Interviewer: The target is a helix-turn-helix transcriptional regulator from Chryseobacterium.

Its sequence is: MDKVSRNRGRQLTLVRQIRVLSKTELSKKVSGLKSSDLTQFENGFKYIPEEKQKEIMKVLDWPFEFLDKRHSVEFLI

The starting nanobody, numbered sequentially rather than by an antibody scheme, is: QVQLVESGGGLAKPGGSLRLSCVATGTLSKIIIMGWYRQAPGKDRELVAEIFISGATKYADSVKGRFTISRDDAKNAVYLQMSDLKSEDTAVYYCNIEDSVRIGFRTRFPDYWGQGTRVTVSS

A model of the two together, with the target as the first chain:
């Protein structure tokens, strides 16, 4: 898994936690998604197709472009 | 307040066709899943078809190739085109939608059900 995919996994964790959703709850709202897929994607171990990433962000009501933003120390504090 | 109004049910002969419609009105944010369920007398309600906000669909095995679900987000509507109807399709069909709403930062997924439309398939 490349650096872009690992960064997107981290960004998804952030958005999902801001929305106060478990991986199990979120996976039920996205076609063909298992909570284990989210665990592995968020931890940087497994790829999720980009169209599915877009569907996830629609469910979370958050712009897809956020997945490509980089973390900063200020943001994480 | 959200209301779902189903229409298009009725009597059909085996091999015939019907088109069910369901229109949602009221305070809705972003409908992420729309679907049709059915309940025959003495049986549990079962999923017939659902369509996700992506357009992806899921069908019960018993209706694959015969039924087609579609959605029109501008009208907050979901449709079920039923073809090659069989006596086993006789049931009350219920529309279901799941909305995605924000309350503060949190996302909630309230769902709503219609009152049902009867489909009878008999020779």
């Amino acid at each position: 898994m490349d650096k872009v995919s690992r960064n997107r996994g981290r960004q998804l964790t952030l958005v999902r936690q801001i929305r106060v959703l478990s991986k199990t709850e979120l996976s039920k709202k996205v076609s063909g998604l298992k909570s284990s897929d989210l665990t592995q994607f968020e931890n940087g171990f497994k790829y999720i197709p980009e169209e599915k990433q877009k569907e996830i962000m629609k469910v979370l009501d958050w712009p897809f472009e956020f997945l490509d933003k980089r973390h900063s120390v200020e943001f994480l504090i | 307040q959200v209301q779902l109004v189903e229409s298009g049910g009725g009597l059909a002969k085996p091999g015939g066709s019907l088109r069910l419609s369901c229109v949602a009105t009221g305070t809705l944010s972003k409908i992420i899943i729309m679907g049709w369920y059915r309940q025959a007398p003495g049986k549990d309600r079962e999923l017939v078809a659902e369509i996700f906000i992506s357009g992806a669909t899921k069908y019960a095995d018993s209706v694959k190739g015969r039924f087609t679900i579609s959605r029109d987000d501008a009208k907050n509507a979901v449709y079920l085109q039923m073809s090659d109807l069989k006596s086993e399709d006789t049931a009350v069909y219920y529309c279901n939608i799941e909305d995605s709403v924000r309350i503060g930062f949190r996302t909630r997924f309230p769902d709503y059900w219609g009152q049902g439309t009867r489909v009878t398939v008999s020779s």

Designer: Every structure and outcome here is a computer prediction, with nothing measured in a lab.

Interviewer: The first step is T107Y, in the binder's CDR3. What happens?

Designer: It is predicted to bind far worse. The binder's T107 rests against target R19, and their backbones share a hydrogen bond. With tyrosine, no reliable pose emerges, so I can only infer that the large, rigid ring fits poorly here. The starting design remains the current lead.

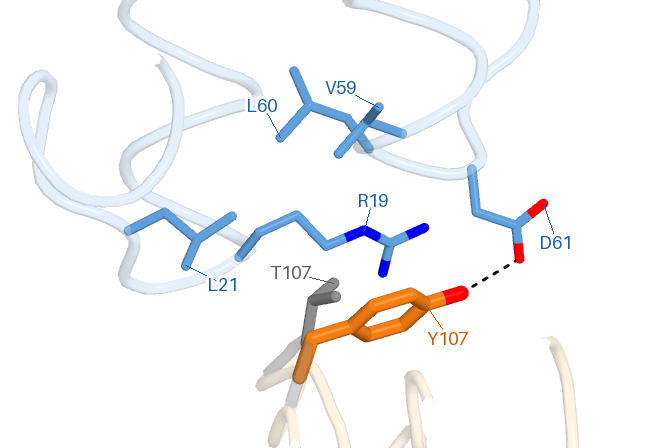
T107Y near target R19, L21, V59, L60 and D61, with the old side chain gray, the new one orange and target residues blue. In every panel, a dashed line is a polar contact in that particular model; the description keeps to bonds found in a majority of the models.

Interviewer: What about S100R, in the same loop?

Designer: That replacement is expected to help. Serine hydrogen-bonds to the backbone of target V59. Arginine bonds to the backbone of target K58 instead, lies against V59 and D61, and forms a salt bridge with D61. The binder's K30 loses its own links to K58 and D61, so the long, positive arginine seems to take over that job. This becomes the current lead.

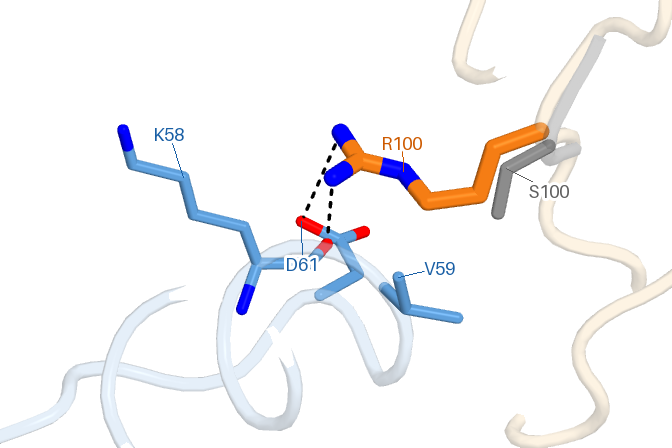
S100R with target K58, V59 and D61.

Interviewer: With R100 in place, how does T107L fare?

Designer: It is predicted to bind far better, and it is carried forward. Leucine loses threonine's backbone hydrogen bond with target R19, but still touches that residue and also reaches target L60. The binder's R100 gives up its contact with target V59. The likely gain is hydrophobic packing, from a side chain that reaches farther than threonine without tyrosine's bulk.

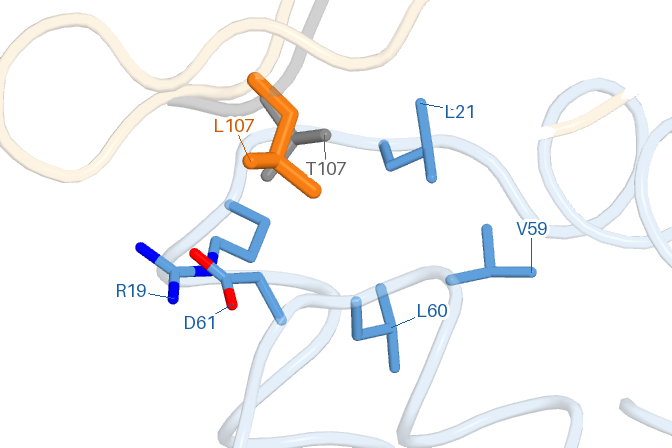
T107L with target R19, L21, V59, L60 and D61.

Interviewer: R100K exchanges one positive side chain for another. What is the result?

Designer: Lysine is expected to hurt. It keeps the hydrogen bond to the target's K58 backbone and the salt bridge with D61, and even adds contact with V59, so the contacts don't explain the drop. Arginine's flat guanidinium group may offer better hydrogen-bond geometry than lysine's single amine. R100 stays.

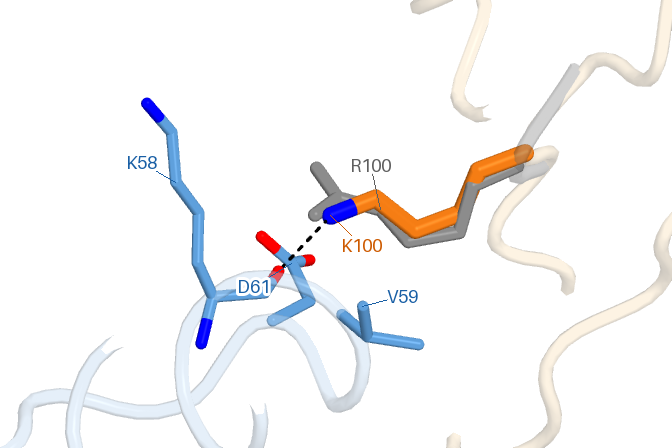
R100K beside target K58, V59 and D61.

Interviewer: Over in the binder's CDR2, what does F52I do?

Designer: The prediction is that it binds far worse. Phenylalanine lies across target K29, V30 and S31, where a helix gives way to a loop. Isoleucine keeps V30 and S31 but misses K29. Elsewhere, binder F109 loses target V59, although binder L107 gains a backbone hydrogen bond with target R19. A branched side chain apparently cannot cover this patch as a flat ring does, and F52 is retained.

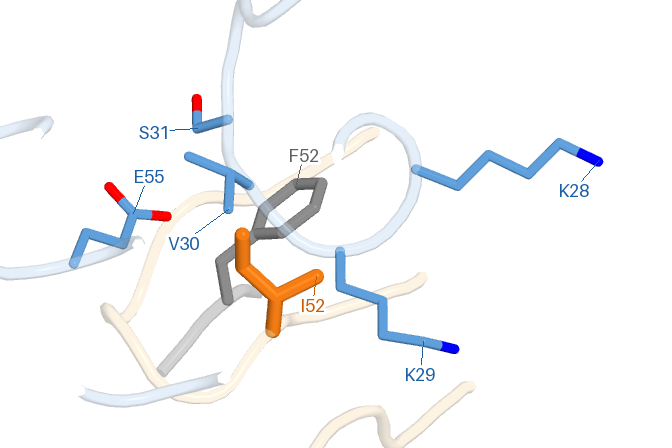
F52I with target K28, K29, V30, S31 and E55.

Interviewer: And E98Q, in CDR3?

Designer: It is predicted to be harmless, though no improvement. Glutamate forms a salt bridge with target K29, while glutamine hydrogen-bonds to that lysine and rests against it. A neutral polar partner of similar length seems to serve about as well as a charged one. The current lead keeps E98.

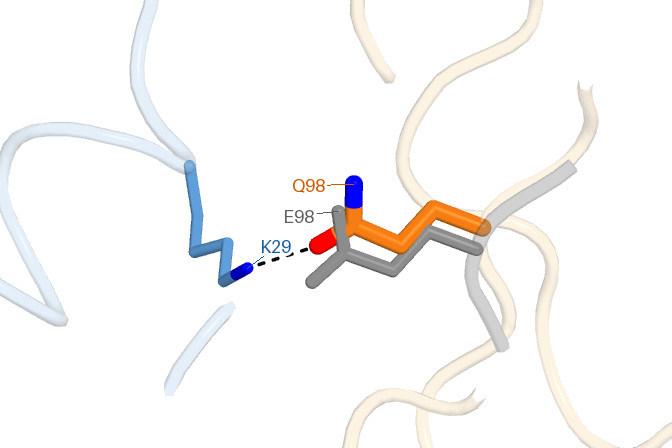
E98Q beside target K29.

Interviewer: This step combines F52T and R100F. How does it turn out?

Designer: Together they are predicted to be very harmful, and neither is kept. The variant has no dependable pose. Threonine removes the ring that covers target K29, V30 and S31, while phenylalanine cannot supply arginine's hydrogen bond to target K58 or its salt bridge with D61. Either loss could matter, and this step cannot separate them.

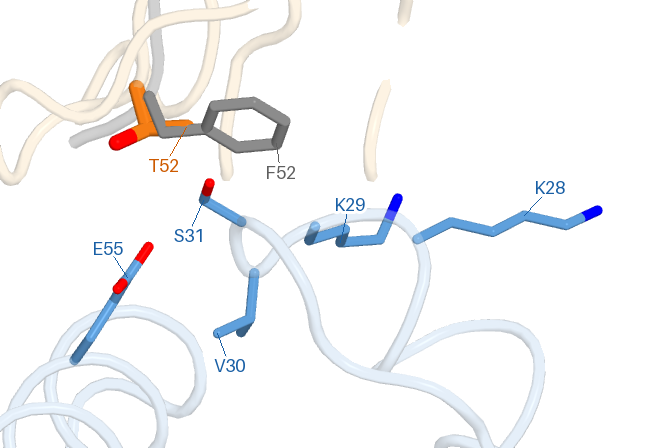
F52T, with the variant laid onto the earlier design's pose, near target K28, K29, V30, S31 and E55.

Interviewer: What comes of F52P alone?

Designer: Proline is expected to hurt a great deal. The packing against target K29, V30 and S31 disappears, leaving only a glancing touch on target E55. Binder E98 gains some packing against K29, which evidently does not compensate. Proline's small ring offers little reach, and it may also distort the backbone of CDR2. The current lead is unchanged.

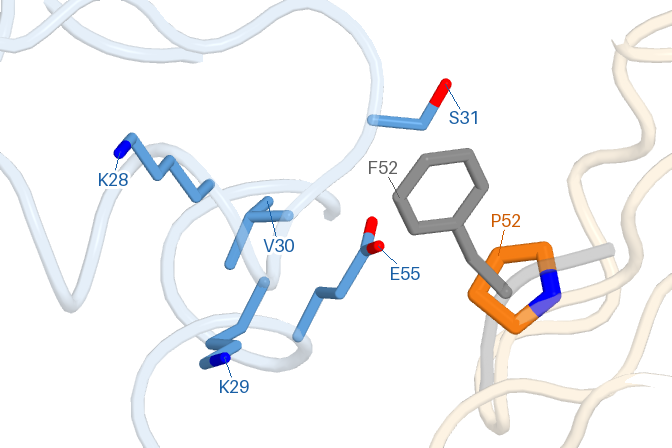
F52P with target K28, K29, V30, S31 and E55.

Interviewer: And a proline in CDR3, with R102P?

Designer: That variant is predicted to bind about as well as the current lead. Binder R102 forms a salt bridge with target D61 and leans on target R19, which brings two positive charges close together. Proline makes no consistent contact with the target. Losing an attraction and a repulsion at once may roughly cancel out. With nothing gained, R102 stays.

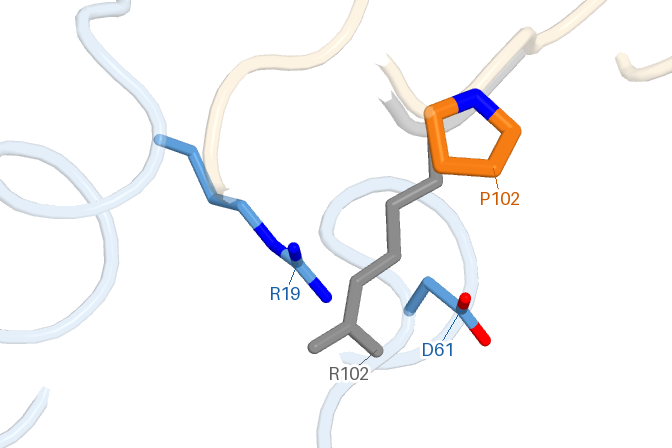
R102P with target R19 and D61.

Interviewer: How does F52Y compare with the current lead?

Designer: Tyrosine is predicted to be harmless. It covers target K29, V30 and S31 just as phenylalanine does, which supports the idea that this patch suits an aromatic ring. The added hydroxyl brings no evident benefit, so F52 remains.

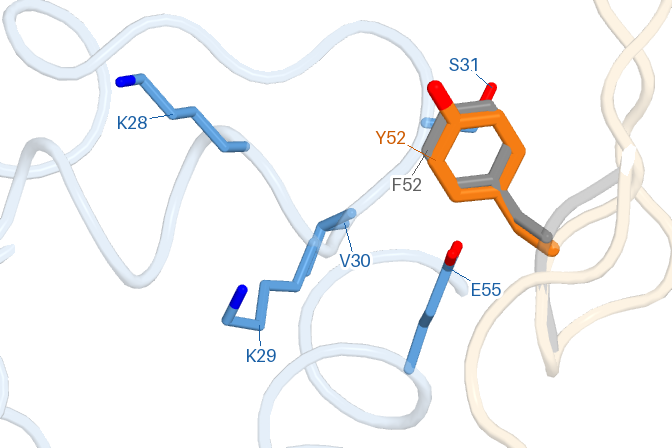
F52Y beside target K28, K29, V30, S31 and E55.

Interviewer: What happens with E98L?

Designer: It is predicted to bind worse. The salt bridge with target K29 is gone, and the binder adopts a different pose in which the leucine touches target I18. Since glutamine is tolerated here, the important feature is probably a polar group that can engage K29 and help set the binder's orientation. Leucine has no such group, and it is dropped.

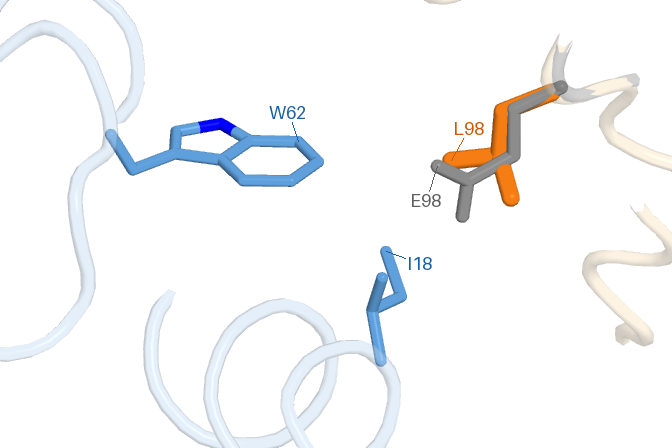
E98L, with the old binder laid onto the new pose, near target I18 and W62.

Interviewer: Farther along CDR3, what is the effect of F105L?

Designer: It is expected neither to help nor to hurt. Both side chains sit against target I18, and both residues hydrogen-bond through their backbone to target R19. That bond needs no particular side chain, and leucine seems to offer I18 enough hydrophobic surface. The current lead keeps F105.

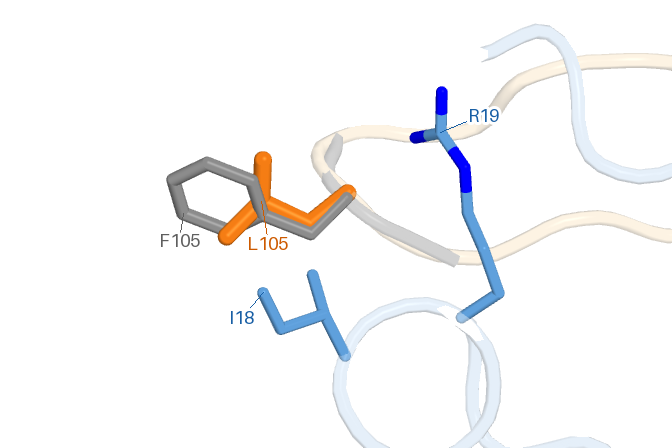
F105L with target I18 and R19.

Interviewer: S54Y and A56L arrive together in CDR2. What is predicted?

Designer: The pair is expected to hurt badly. In the current lead, binder S54 touches and hydrogen-bonds to target E55, while binder A56 just grazes target S31. With both enlarged, the binder cannot be placed with confidence. Crowding is a plausible cause, but I cannot assign it to either replacement. Both are discarded.

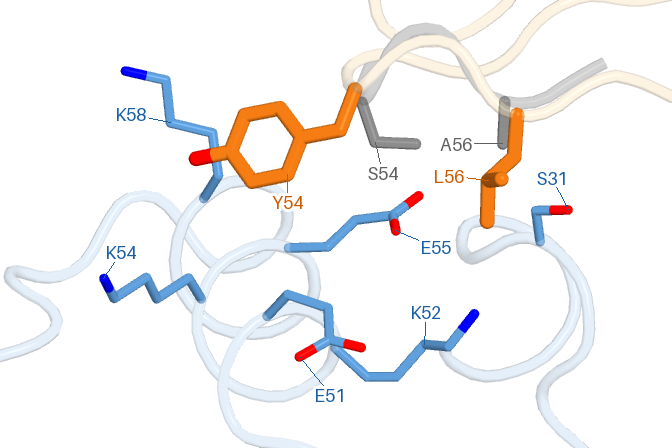
S54Y and A56L with target S31, E51, K52, K54, E55 and K58.

Interviewer: What about A56G in CDR2 together with D111N in CDR3?

Designer: This pair is predicted to be helpful, and both replacements join the current lead. The contacts don't show why. Glycine only brushes target S31, as alanine does, and neither aspartate nor asparagine at binder position 111 has a lasting contact with the target. Extra backbone freedom or the removal of a negative charge could contribute, but neither replacement can be credited alone.

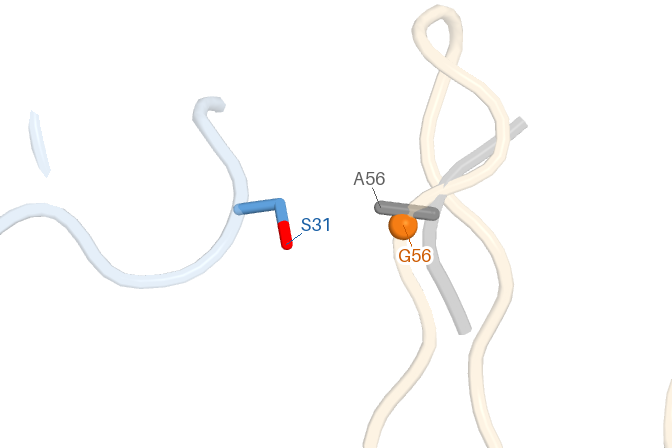
A56G beside target S31.

Interviewer: From that design, what does F109L in CDR3 do?

Designer: Leucine here is predicted to be harmful. Phenylalanine spans target L21, K29 and V59, whereas leucine reaches only K29. Binder E98 gains packing against K29, and binder L107 gains a backbone hydrogen bond with target R19, but these do not make up the difference. The ring's breadth probably lets it meet both hydrophobic residues along with the lysine. F109 stays.

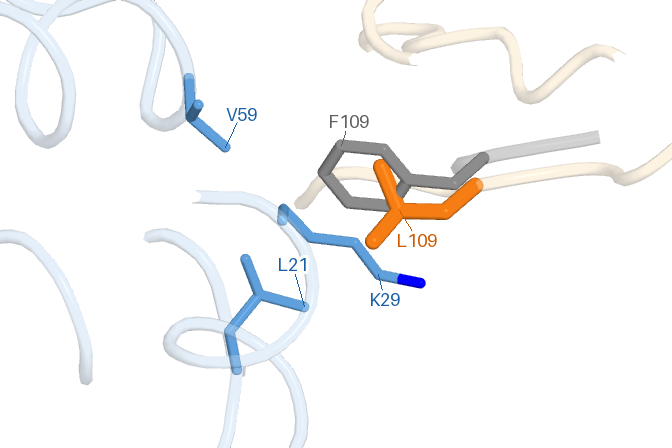
F109L with target L21, K29 and V59.

Interviewer: And if L107I is combined with F109V?

Designer: That variant is predicted to bind worse and is set aside. Isoleucine keeps the contacts with target R19 and L60 and adds a backbone hydrogen bond with R19, while binder R100 regains target V59. Valine at 109, however, loses target L21 and V59 and holds only K29. The resemblance to F109L makes valine the likelier cause, though isoleucine's own effect is not isolated.

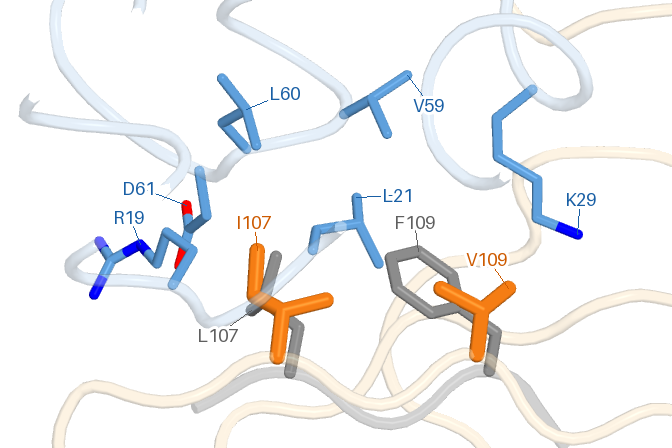
L107I and F109V with target R19, L21, K29, V59, L60 and D61.

Interviewer: In the binder's CDR1, how does I33V fare?

Designer: No real change in binding is expected. Isoleucine only skims target K28 and K29, and the shorter valine skims K29 alone. Its binder neighbor I32 shifts from target K29 to V59. Position 33 appears to sit at the margin of the interface, where one methyl group matters little. I33 is retained.

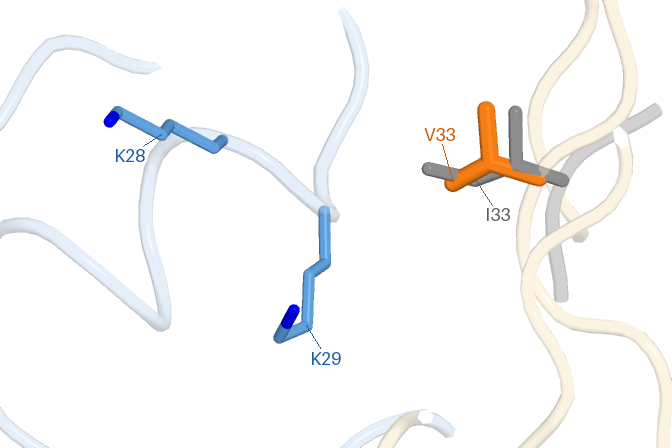
I33V beside target K28 and K29.

Interviewer: What follows from S54K with F109D?

Designer: The combination is predicted to bind far worse, and it yields no trustworthy pose. Aspartate puts a short, charged group where the ring meets target L21 and V59, a likely mismatch even with K29 nearby. Lysine could in principle pair with target E55, but it is much longer than the serine that bonds there. Their shares of the loss are unknown, and neither is kept.

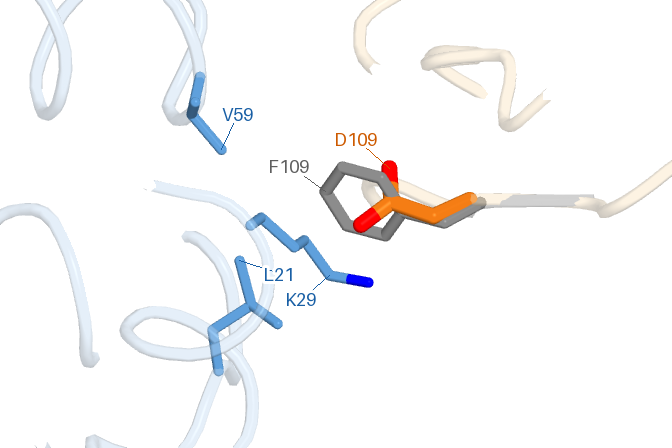
F109D, with the variant laid onto the earlier design's pose, near target L21, K29 and V59.

Interviewer: How does F52L turn out?

Designer: It is expected to hurt, so F52 stays. Like isoleucine, leucine touches target V30 and S31 but loses K29. Binder I53 picks up contact with target K58, and binder L107 gains the backbone hydrogen bond with target R19. The penalty is smaller than with isoleucine or proline, but among the single replacements here, only aromatic tyrosine keeps K29 and matches phenylalanine.

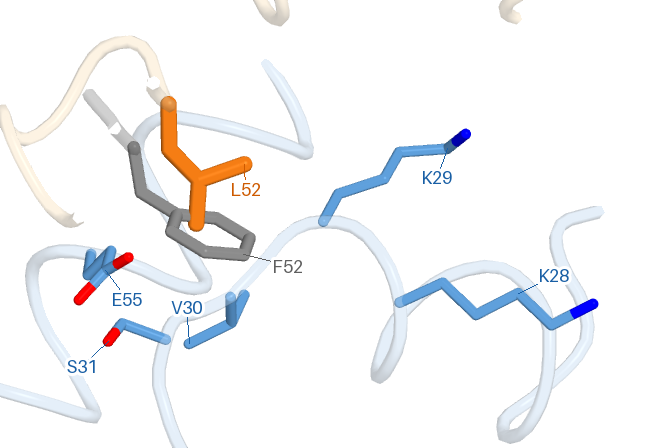
F52L with target K28, K29, V30, S31 and E55.

Interviewer: Which design comes out best overall?

Designer: The one carrying A56G, S100R, T107L and D111N. It is predicted to bind far better than the starting nanobody, and its interface is modelled with confidence.

Its sequence is: QVQLVESGGGLAKPGGSLRLSCVATGTLSKIIIMGWYRQAPGKDRELVAEIFISGGTKYADSVKGRFTISRDDAKNAVYLQMSDLKSEDTAVYYCNIEDRVRIGFRLRFPNYWGQGTRVTVSS

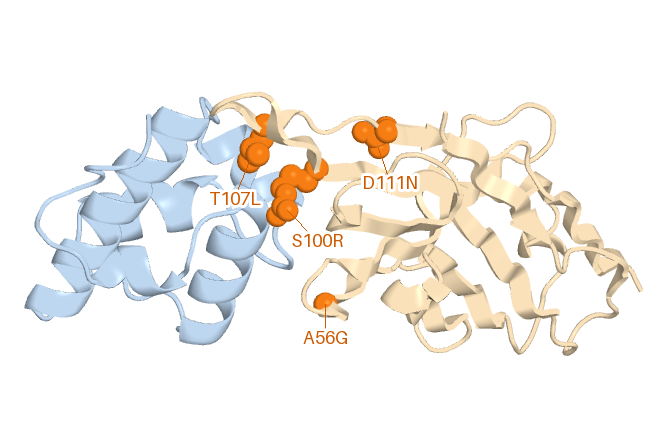
The whole final complex, with the target pale blue, the binder pale orange and the side chains that differ from the start as orange spheres.

Interviewer: What does this target want from a binder?

Designer: The predictions favor hydrophobic packing from CDR3 and CDR2, supported by a few polar contacts. At binder position 52 they favor an aromatic ring, phenylalanine or tyrosine, across target K29, V30 and S31. At 109 they favor phenylalanine, spanning target L21, K29 and V59. At 107, leucine against target R19 and L60 brings the largest predicted gain.

Among the polar positions, arginine at 100 is preferred to serine or lysine, and it engages the target's K58 backbone and D61. Position 98 suits a polar partner for target K29, either glutamate or glutamine. Glycine at 56 and asparagine at 111 are favored as a pair, for reasons the contacts leave open. There is some latitude elsewhere, since valine at 33, proline at 102 and leucine at 105 each leave predicted binding about the same.

The predictions argue against aliphatic side chains or proline at 52, a smaller side chain at 109, tyrosine at 107 and leucine at 98. They also suggest keeping binder positions 54 and 56 small, with S54 hydrogen-bonded to target E55, although that advice rests only on combined replacements.